Designing a minibinder against alpha-fetoprotein

The target was an albumin domain of human alpha-fetoprotein, a major fetal plasma protein. The site spanned several helices, mixing aliphatic and aromatic side chains with charged ones.

Target sequence: KYIQESQALAKRSCGLFQKLGEYYLQNAFLVAYTKKAPQLTSSELMAITRKMAATAATCCQLSEDKLLACGEGAADIIIGHLCIRHEMTPVNPGVGQCCTSSYANRRPCFSSLVVDETYVPPAFSDDKFIFHKDLCQAQGVALQTMKQEFLINLVKQKPQITEEQLEAVIADFSGLLEKCCQGQEQEVCFAEEGQKLIS

Starting binder, three helices in 65 residues: MISREEIEDFIRDFFDFYRNFRRKNPFEIRRFRGSKFGSEIKSFFFFLDLLPEDILKILLKFFSS

Predicted complex (target, then binder):
Amino acid sequence: KYIQESQALAKRSCGLFQKLGEYYLQNAFLVAYTKKAPQLTSSELMAITRKMAATAATCCQLSEDKLLACGEGAADIIIGHLCIRHEMTPVNPGVGQCCTSSYANRRPCFSSLVVDETYVPPAFSDDKFIFHKDLCQAQGVALQTMKQEFLINLVKQKPQITEEQLEAVIADFSGLLEKCCQGQEQEVCFAEEGQKLIS
Amino acid sequence: MISREEIEDFIRDFFDFYRNFRRKNPFEIRRFRGSKFGSEIKSFFFFLDLLPEDILKILLKFFSS
Repeated sequence: KYIQESQALAKRSCGLFQKLGEYYLQNAFLVAYTKKAPQLTSSELMAITRKMAATAATCCQLSEDKLLACGEGAADIIIGHLCIRHEMTPVNPGVGQCCTSSYANRRPCFSSLVVDETYVPPAFSDDKFIFHKDLCQAQGVALQTMKQEFLINLVKQKPQITEEQLEAVIADFSGLLEKCCQGQEQEVCFAEEGQKLIS
Repeated sequence: MISREEIEDFIRDFFDFYRNFRRKNPFEIRRFRGSKFGSEIKSFFFFLDLLPEDILKILLKFFSS
């Protein structure tokens, strides 16, 4: 019975993943893993979360009875990548502890990782949160990449950001675009409003 | 085309199912400890625990605009 319910959970998960799409799934993984490993670069965070979303999509093409096993293989690949990265240049103590755990304990260890207490957010820098006037005309992949970079920088600046705080920042984003893209002195507007958005 | 509201409803329904699954089976993970099945289900928790319901809804709004 538990086995049958677990297979049903896997199938329902794939339904969710298909409804969201690979890109939105990646974006959710970005928030989670930027909190767990803010020491990784934005490029590294985008790459690993893209791989998480891609392997989920690939697994969900399989028959129901193969979904759980495929998920295990996907988790092994992701954890392996993180632990190899940590060996090259240590990421943080939490990742290190998970990587030295037994095979059985690695997945729950990574799942339970909290914001790294040794991480010191960078000094606030306007250049990380300056939206440029090009944002007013950005579309498609360019716009989505700019939003991903903003999201990563926001979480690196405020690793303890709550869901309520994140929602507030995102709700104000459209207002920032409307205000700054309609006026003159767009770069000054973006600099001022970007700082308010973070504060 | 599926509306944002329909996707948000689907997210809520999925996480209601997931929370209920976790709540009614709190000791079943221990029962399968050390088995291949236990290892496989832990991998699913690894991915699903990264996807808080409210975060998904918030990000749909941010990235859909």

Binding was never measured, so every structure and outcome here is a computed prediction. Each round made replacements in the baseline, the best binder so far.

Round one combined p.Phe17Tyr, p.Ile58Val and p.Phe62Ile. Binder Phe17, in helix 1, touched target Leu9 and Arg12; in helix 3, Ile58 met target Glu163, Leu166 and Glu167, and Phe62 met Lys147, Phe150, Ile170 and Phe173. Predicted binding worsened. Tyr17 kept its partners, but Val58 lost Glu163 and Ile62 lost Phe150, suggesting that the smaller side chains left this patch underfilled.

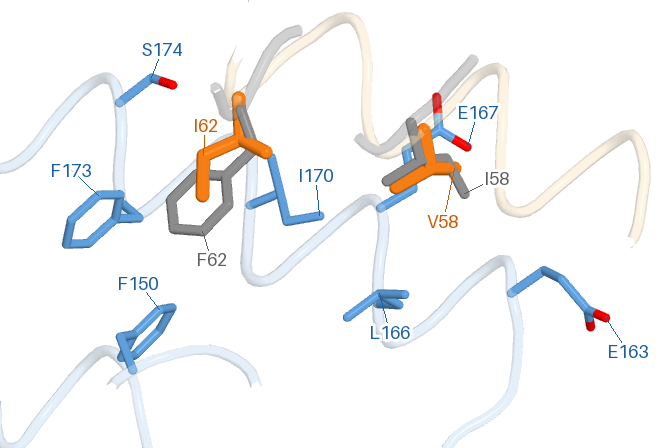
The p.Phe62Ile and p.Ile58Val replacements near target Phe150, Leu166 and Ile170, with old side chains gray, new ones orange and target residues blue. Only one of the repeated predictions is pictured each time, with dashes for its possible hydrogen bonds; some don't hold up in repeat predictions, and the text doesn't count them.

Round two, p.Asp54Tyr, replaced a helix 3 carboxylate close to target Glu163. If tested, it should come out about level with the baseline, which was retained. Tyrosine removed the like-charge pairing and hydrogen-bonded to target Glu167, but contacts lost by binder Ile58 may have offset that.

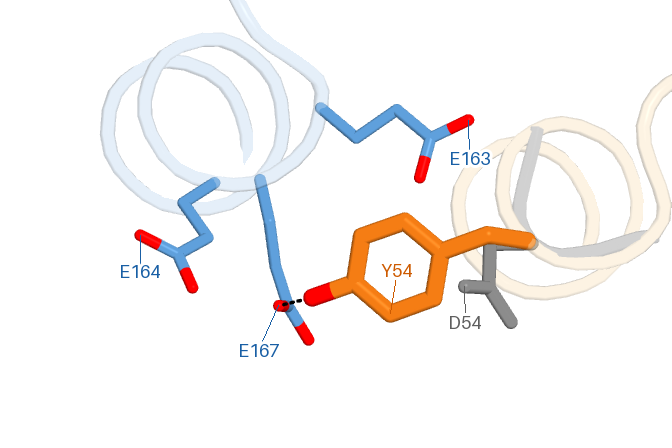
The p.Asp54Tyr replacement beside target Glu163, Glu164 and Glu167.

Round three brought p.Phe17Trp, beside target Leu9 and Arg12, with p.Ser43Tyr and p.Ser65Lys. Binder Ser43, in helix 2, hydrogen-bonded to target Arg107, and terminal Ser65 had a backbone hydrogen bond with target Lys147. With these in place, computed affinity was lower. Both bonds disappeared and the binder shifted, perhaps because tyrosine could not fit serine's space.

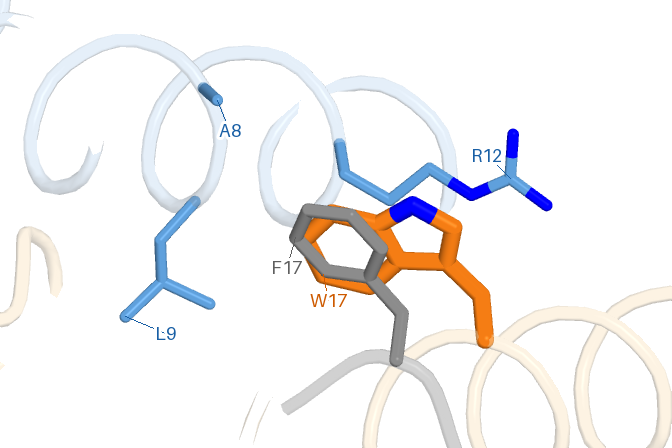
The p.Phe17Trp replacement with target Ala8, Leu9 and Arg12.

Round four, p.Ile7Tyr, enlarged a helix 1 residue that only grazed target Lys19 and Leu20. Predicted binding held, and the baseline stood. The ring settled against both, but binder Phe10 and Phe15 lost target Leu16, apparently trading one contact for another.

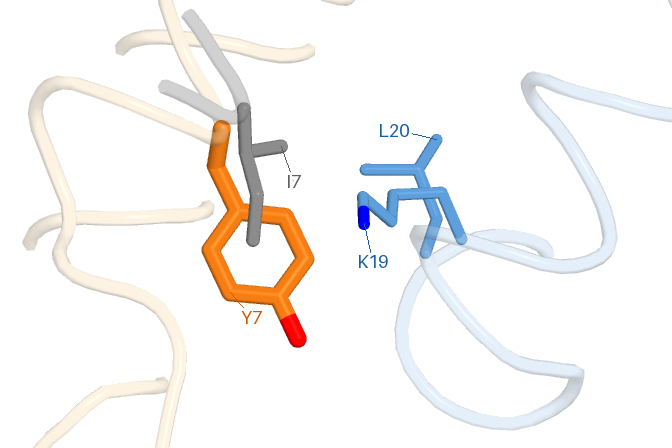
The p.Ile7Tyr replacement beside target Lys19 and Leu20.

Round five joined p.Glu28Phe, p.Phe32Leu and p.Phe46Tyr. In helix 1, Glu28 touched target Tyr2, and Phe32 both Tyr2 and Ile3; in helix 2, Phe46 met target Ala75, Ile79, Arg107 and Phe110. This design was expected to fall behind the baseline. Phe28 stayed on Tyr2 and Tyr46 moved to target Pro108 and Ser111, while Leu32 made no lasting contact, a plausible source of the loss.

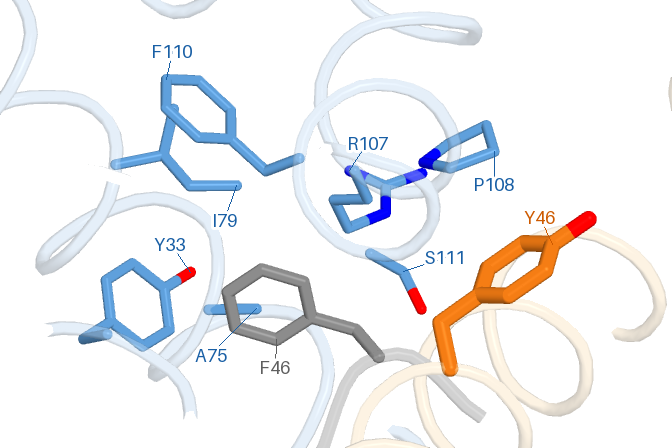
The p.Phe46Tyr replacement among target Ile79, Pro108, Phe110 and Ser111.

Round six tried p.Asn25Trp, p.Phe47Val and p.Ile58Arg, one per helix. Asn25 hydrogen-bonded to target Glu5, Phe47 covered target Ala74 and Ala75, and Ile58 leaned on target Leu166. Modelled affinity dropped. Trp25 kept the hydrogen bond, Val47 met target Phe29, and Arg58 formed a salt bridge with target Glu167 but left Leu166. Lost nonpolar packing may have outweighed the new charge pair.

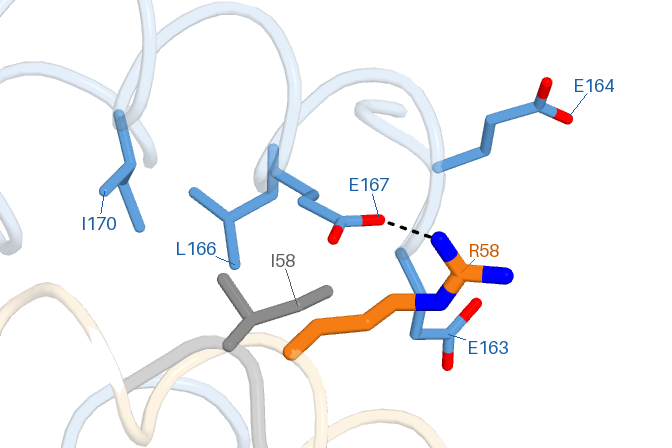
The p.Ile58Arg replacement near target Glu163, Leu166 and Glu167.

Round seven, p.Ile55Leu, altered a helix 3 contact with target Val31 and Glu163. Predicted binding was about the same, so isoleucine stayed. Leucine kept only Val31, suggesting that either isomer supplied enough nonpolar surface.

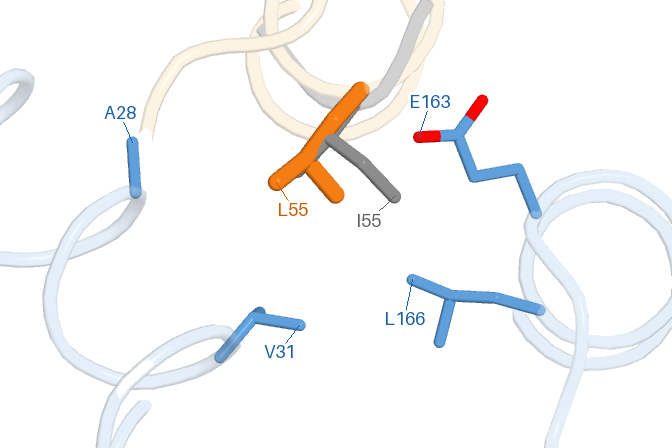
The p.Ile55Leu replacement near target Val31 and Glu163.

Round eight, p.Ser65Asn, changed the terminal residue, with its backbone hydrogen bond to target Lys147. In a test it should roughly match the baseline, and it was not kept. Asparagine also hydrogen-bonded to Lys147, probably an equivalent polar contact.

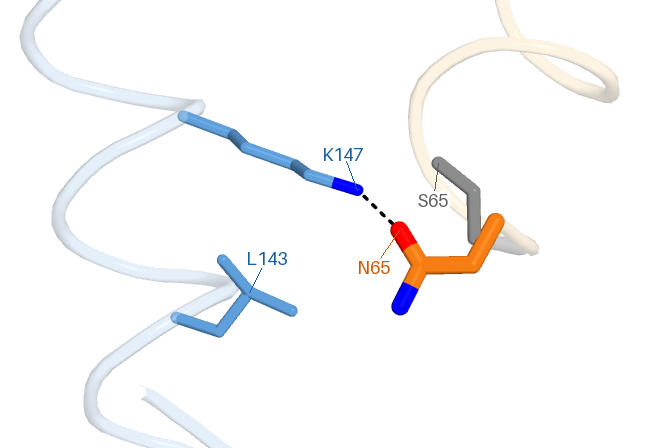
The p.Ser65Asn replacement with target Leu143 and Lys147.

Round nine, p.Phe47Met, replaced the helix 2 ring lying over target Ala74 and Ala75. With methionine there, predicted affinity was higher, and this became the baseline. Met47 nestled against target Phe17 and Phe29, where a long, flexible thioether probably suited the aromatic faces. The shorter valine of round six had reached only Phe29.

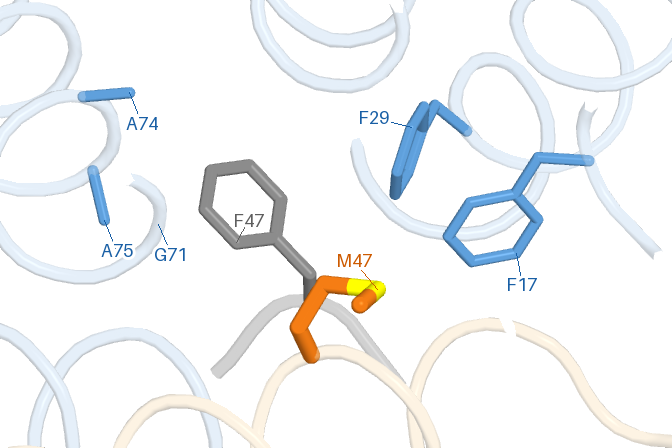
The p.Phe47Met replacement among target Phe17, Phe29, Ala74 and Ala75.

Round ten combined p.Ile2Tyr, p.Glu28Phe and p.Phe62Met. Binder Ile2 brushed target Lys19, Glu28 touched target Tyr2, and Phe62 occupied the patch around target Phe150. Computed binding held, leaving the baseline unchanged. The new rings kept those partners, and Met62 preserved all of phenylalanine's, as isoleucine had not. Reach may matter more there than aromaticity.

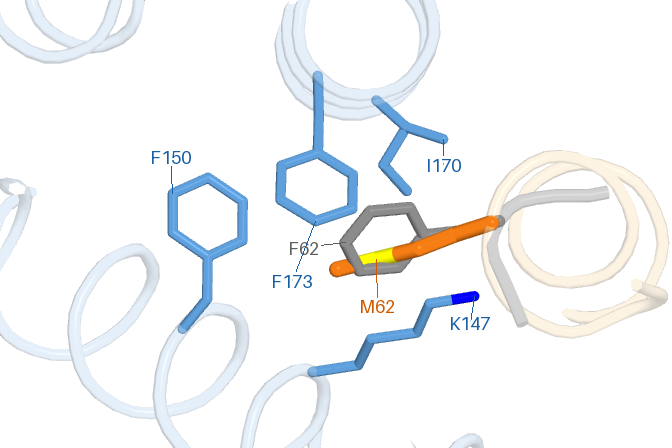
The p.Phe62Met replacement with target Lys147, Phe150, Ile170 and Phe173.

Round eleven introduced p.Phe17Tyr, p.Glu40Gln and p.Leu56Met. Binder Phe17 lay on target Leu9 and Arg12, Glu40 of helix 2 on target Leu68, Ala69 and Glu72, and Leu56 of helix 3 on target Leu20. The design was predicted to come out slightly ahead and became the baseline. All three positions kept their partners. Neutral Gln40 plausibly relieved repulsion from Glu72, although no variant isolated it.

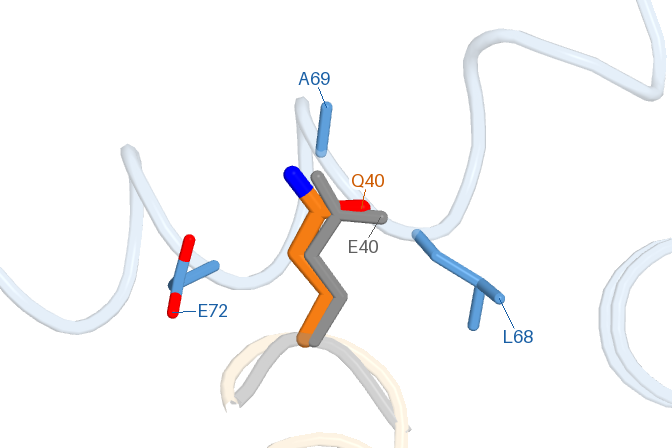
The p.Glu40Gln replacement beside target Leu68, Ala69 and Glu72.

Round twelve placed p.Ile41Val, p.Lys42Asp and p.Phe46Tyr in helix 2. Ile41 touched target Ser6 and Leu68, Lys42 had no consistent partner, and Phe46 now rested on target Pro108 and Ser111. Modelled affinity rose slightly, and all three were carried forward. Val41 loosened its contacts, Asp42 met target Arg107 and Pro108, and Tyr46 reached target Met52, Ile79 and Phe110. Reversing the charge near Arg107 may have helped, though no salt bridge appeared.

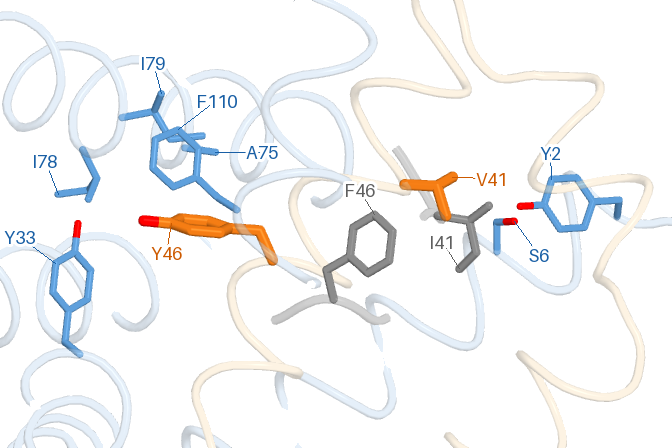
The p.Phe46Tyr and p.Ile41Val replacements with target Ser6, Ile79 and Phe110.

Round thirteen tried p.Ile2Tyr, p.Phe37Ile and p.Ser39Arg. Binder Ile2 touched target Lys19; in helix 2, Phe37 spanned target Tyr2, Ile3, Ser6 and Leu68, and Ser39 had a backbone hydrogen bond with target Arg107. Predicted binding hardly changed, and none was kept. The tyrosine stayed on Lys19, while a salt bridge from Arg39 to target Glu72 was perhaps cancelled by the nearby positive Arg107 and by Ile37 retaining only Ile3.

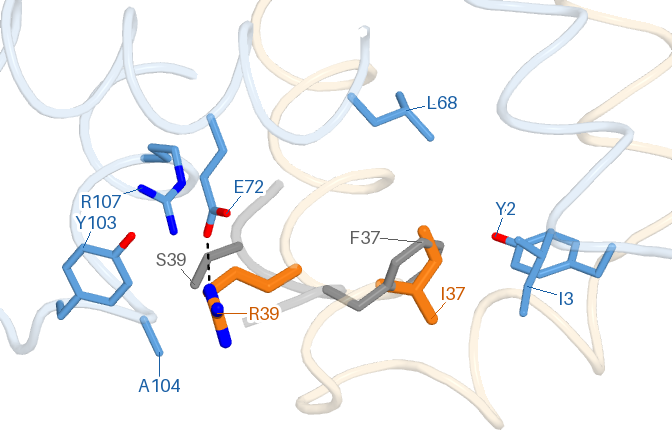
The p.Ser39Arg and p.Phe37Ile replacements with target Ile3, Glu72 and Arg107.

Round fourteen combined p.Asp42Tyr, p.Leu60Ile and p.Ser65Leu. Asp42 met target Arg107 and Pro108, Leu60 of helix 3 touched target Tyr24, and Ser65 hydrogen-bonded to target Lys147. If tested, this design should trail the baseline. Ile60 added target Leu20 and Leu65 added target Ser174, but Tyr42 found no stable partner, so losing the acid near Arg107 may have been costly.

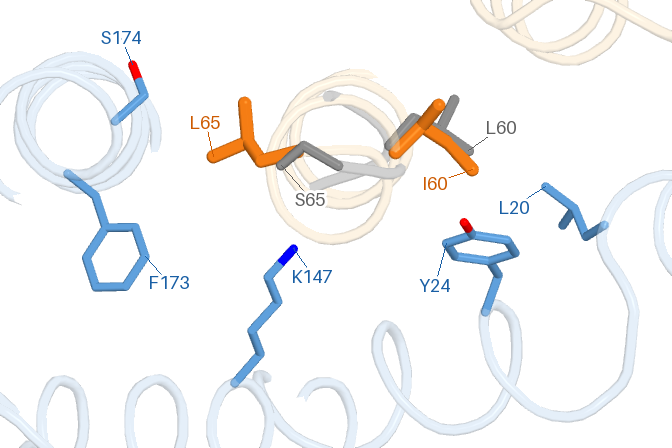
The p.Ser65Leu and p.Leu60Ile replacements with target Leu20, Tyr24, Lys147 and Ser174.

Round fifteen made p.Phe32Leu alone, where the ring touched target Tyr2. With leucine there, predicted affinity was lower. Leu32 still reached Tyr2, so the local contacts offered no clear explanation. An aromatic partner may suit that tyrosine better, which would also fit round five.

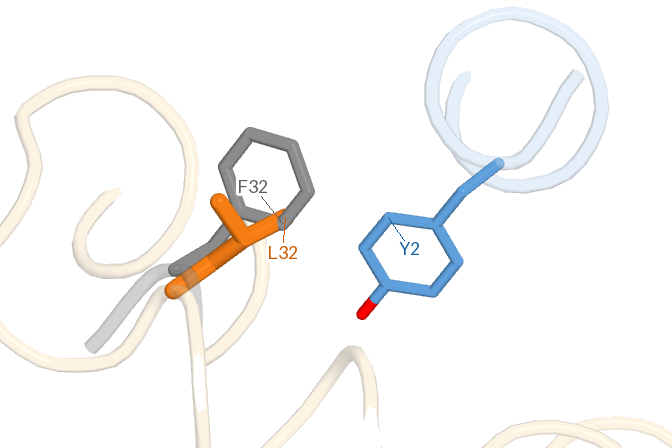
The p.Phe32Leu replacement beside target Tyr2.

Round sixteen, p.Phe10Ala, removed a helix 1 ring lying across target Gly15, Leu16 and Lys19. Computed binding improved slightly, and the replacement was kept. Ala10 scarcely reached the target, but binder Phe14 regained target Leu9, Phe32 regained Ile3, and Ser39 recovered a hydrogen bond to Glu72. Removing the bulk may have let the helices seat better.

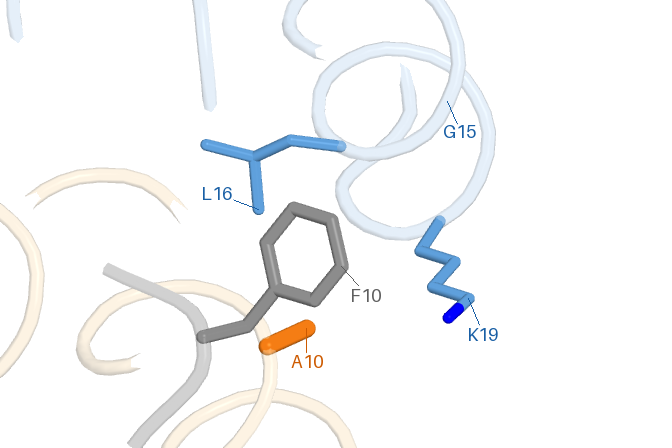
The p.Phe10Ala replacement with target Gly15, Leu16 and Lys19.

That design was the best overall, predicted to bind far better than the start. It carried p.Phe10Ala, p.Phe17Tyr, p.Glu40Gln, p.Ile41Val, p.Lys42Asp, p.Phe46Tyr, p.Phe47Met and p.Leu56Met. In its model, Tyr46 lay against target Arg107, Pro108 and Ser111, and Asp42 was no longer a steady contact, so the explanation for round twelve remained tentative.

Final binder: MISREEIEDAIRDFFDYYRNFRRKNPFEIRRFRGSKFGSQVDSFFYMLDLLPEDIMKILLKFFSS

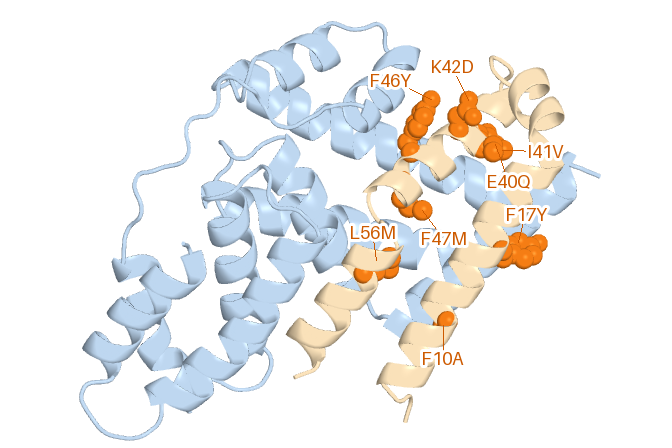
The final complex, with the target pale blue, the binder pale orange and side chains that differ from the start as orange spheres.

The predictions favored a largely hydrophobic face across all three binder helices. Phe14, Phe21, Phe32, Phe37 and Phe44 covered the target helix from Tyr2 to Leu16; Met47, Leu50 and Leu51 gathered around target Phe29; and Ile58, Leu59, Phe62 and Phe63 engaged the surface bearing target Val31, Phe150, Leu151 and Leu166. Single replacements supported methionine at binder position 47, phenylalanine over leucine at 32 and, slightly, alanine at 10. Combined replacements pointed less firmly to a neutral amide at 40 beside target Glu72, an acid at 42, a small polar residue at 43, and nonpolar side chains with enough reach at 58 and 62. The predictions argued against shrinking the side chains at 32, 58 and 62 or crowding position 43, and showed no gain from new salt bridges when nonpolar packing was lost alongside them.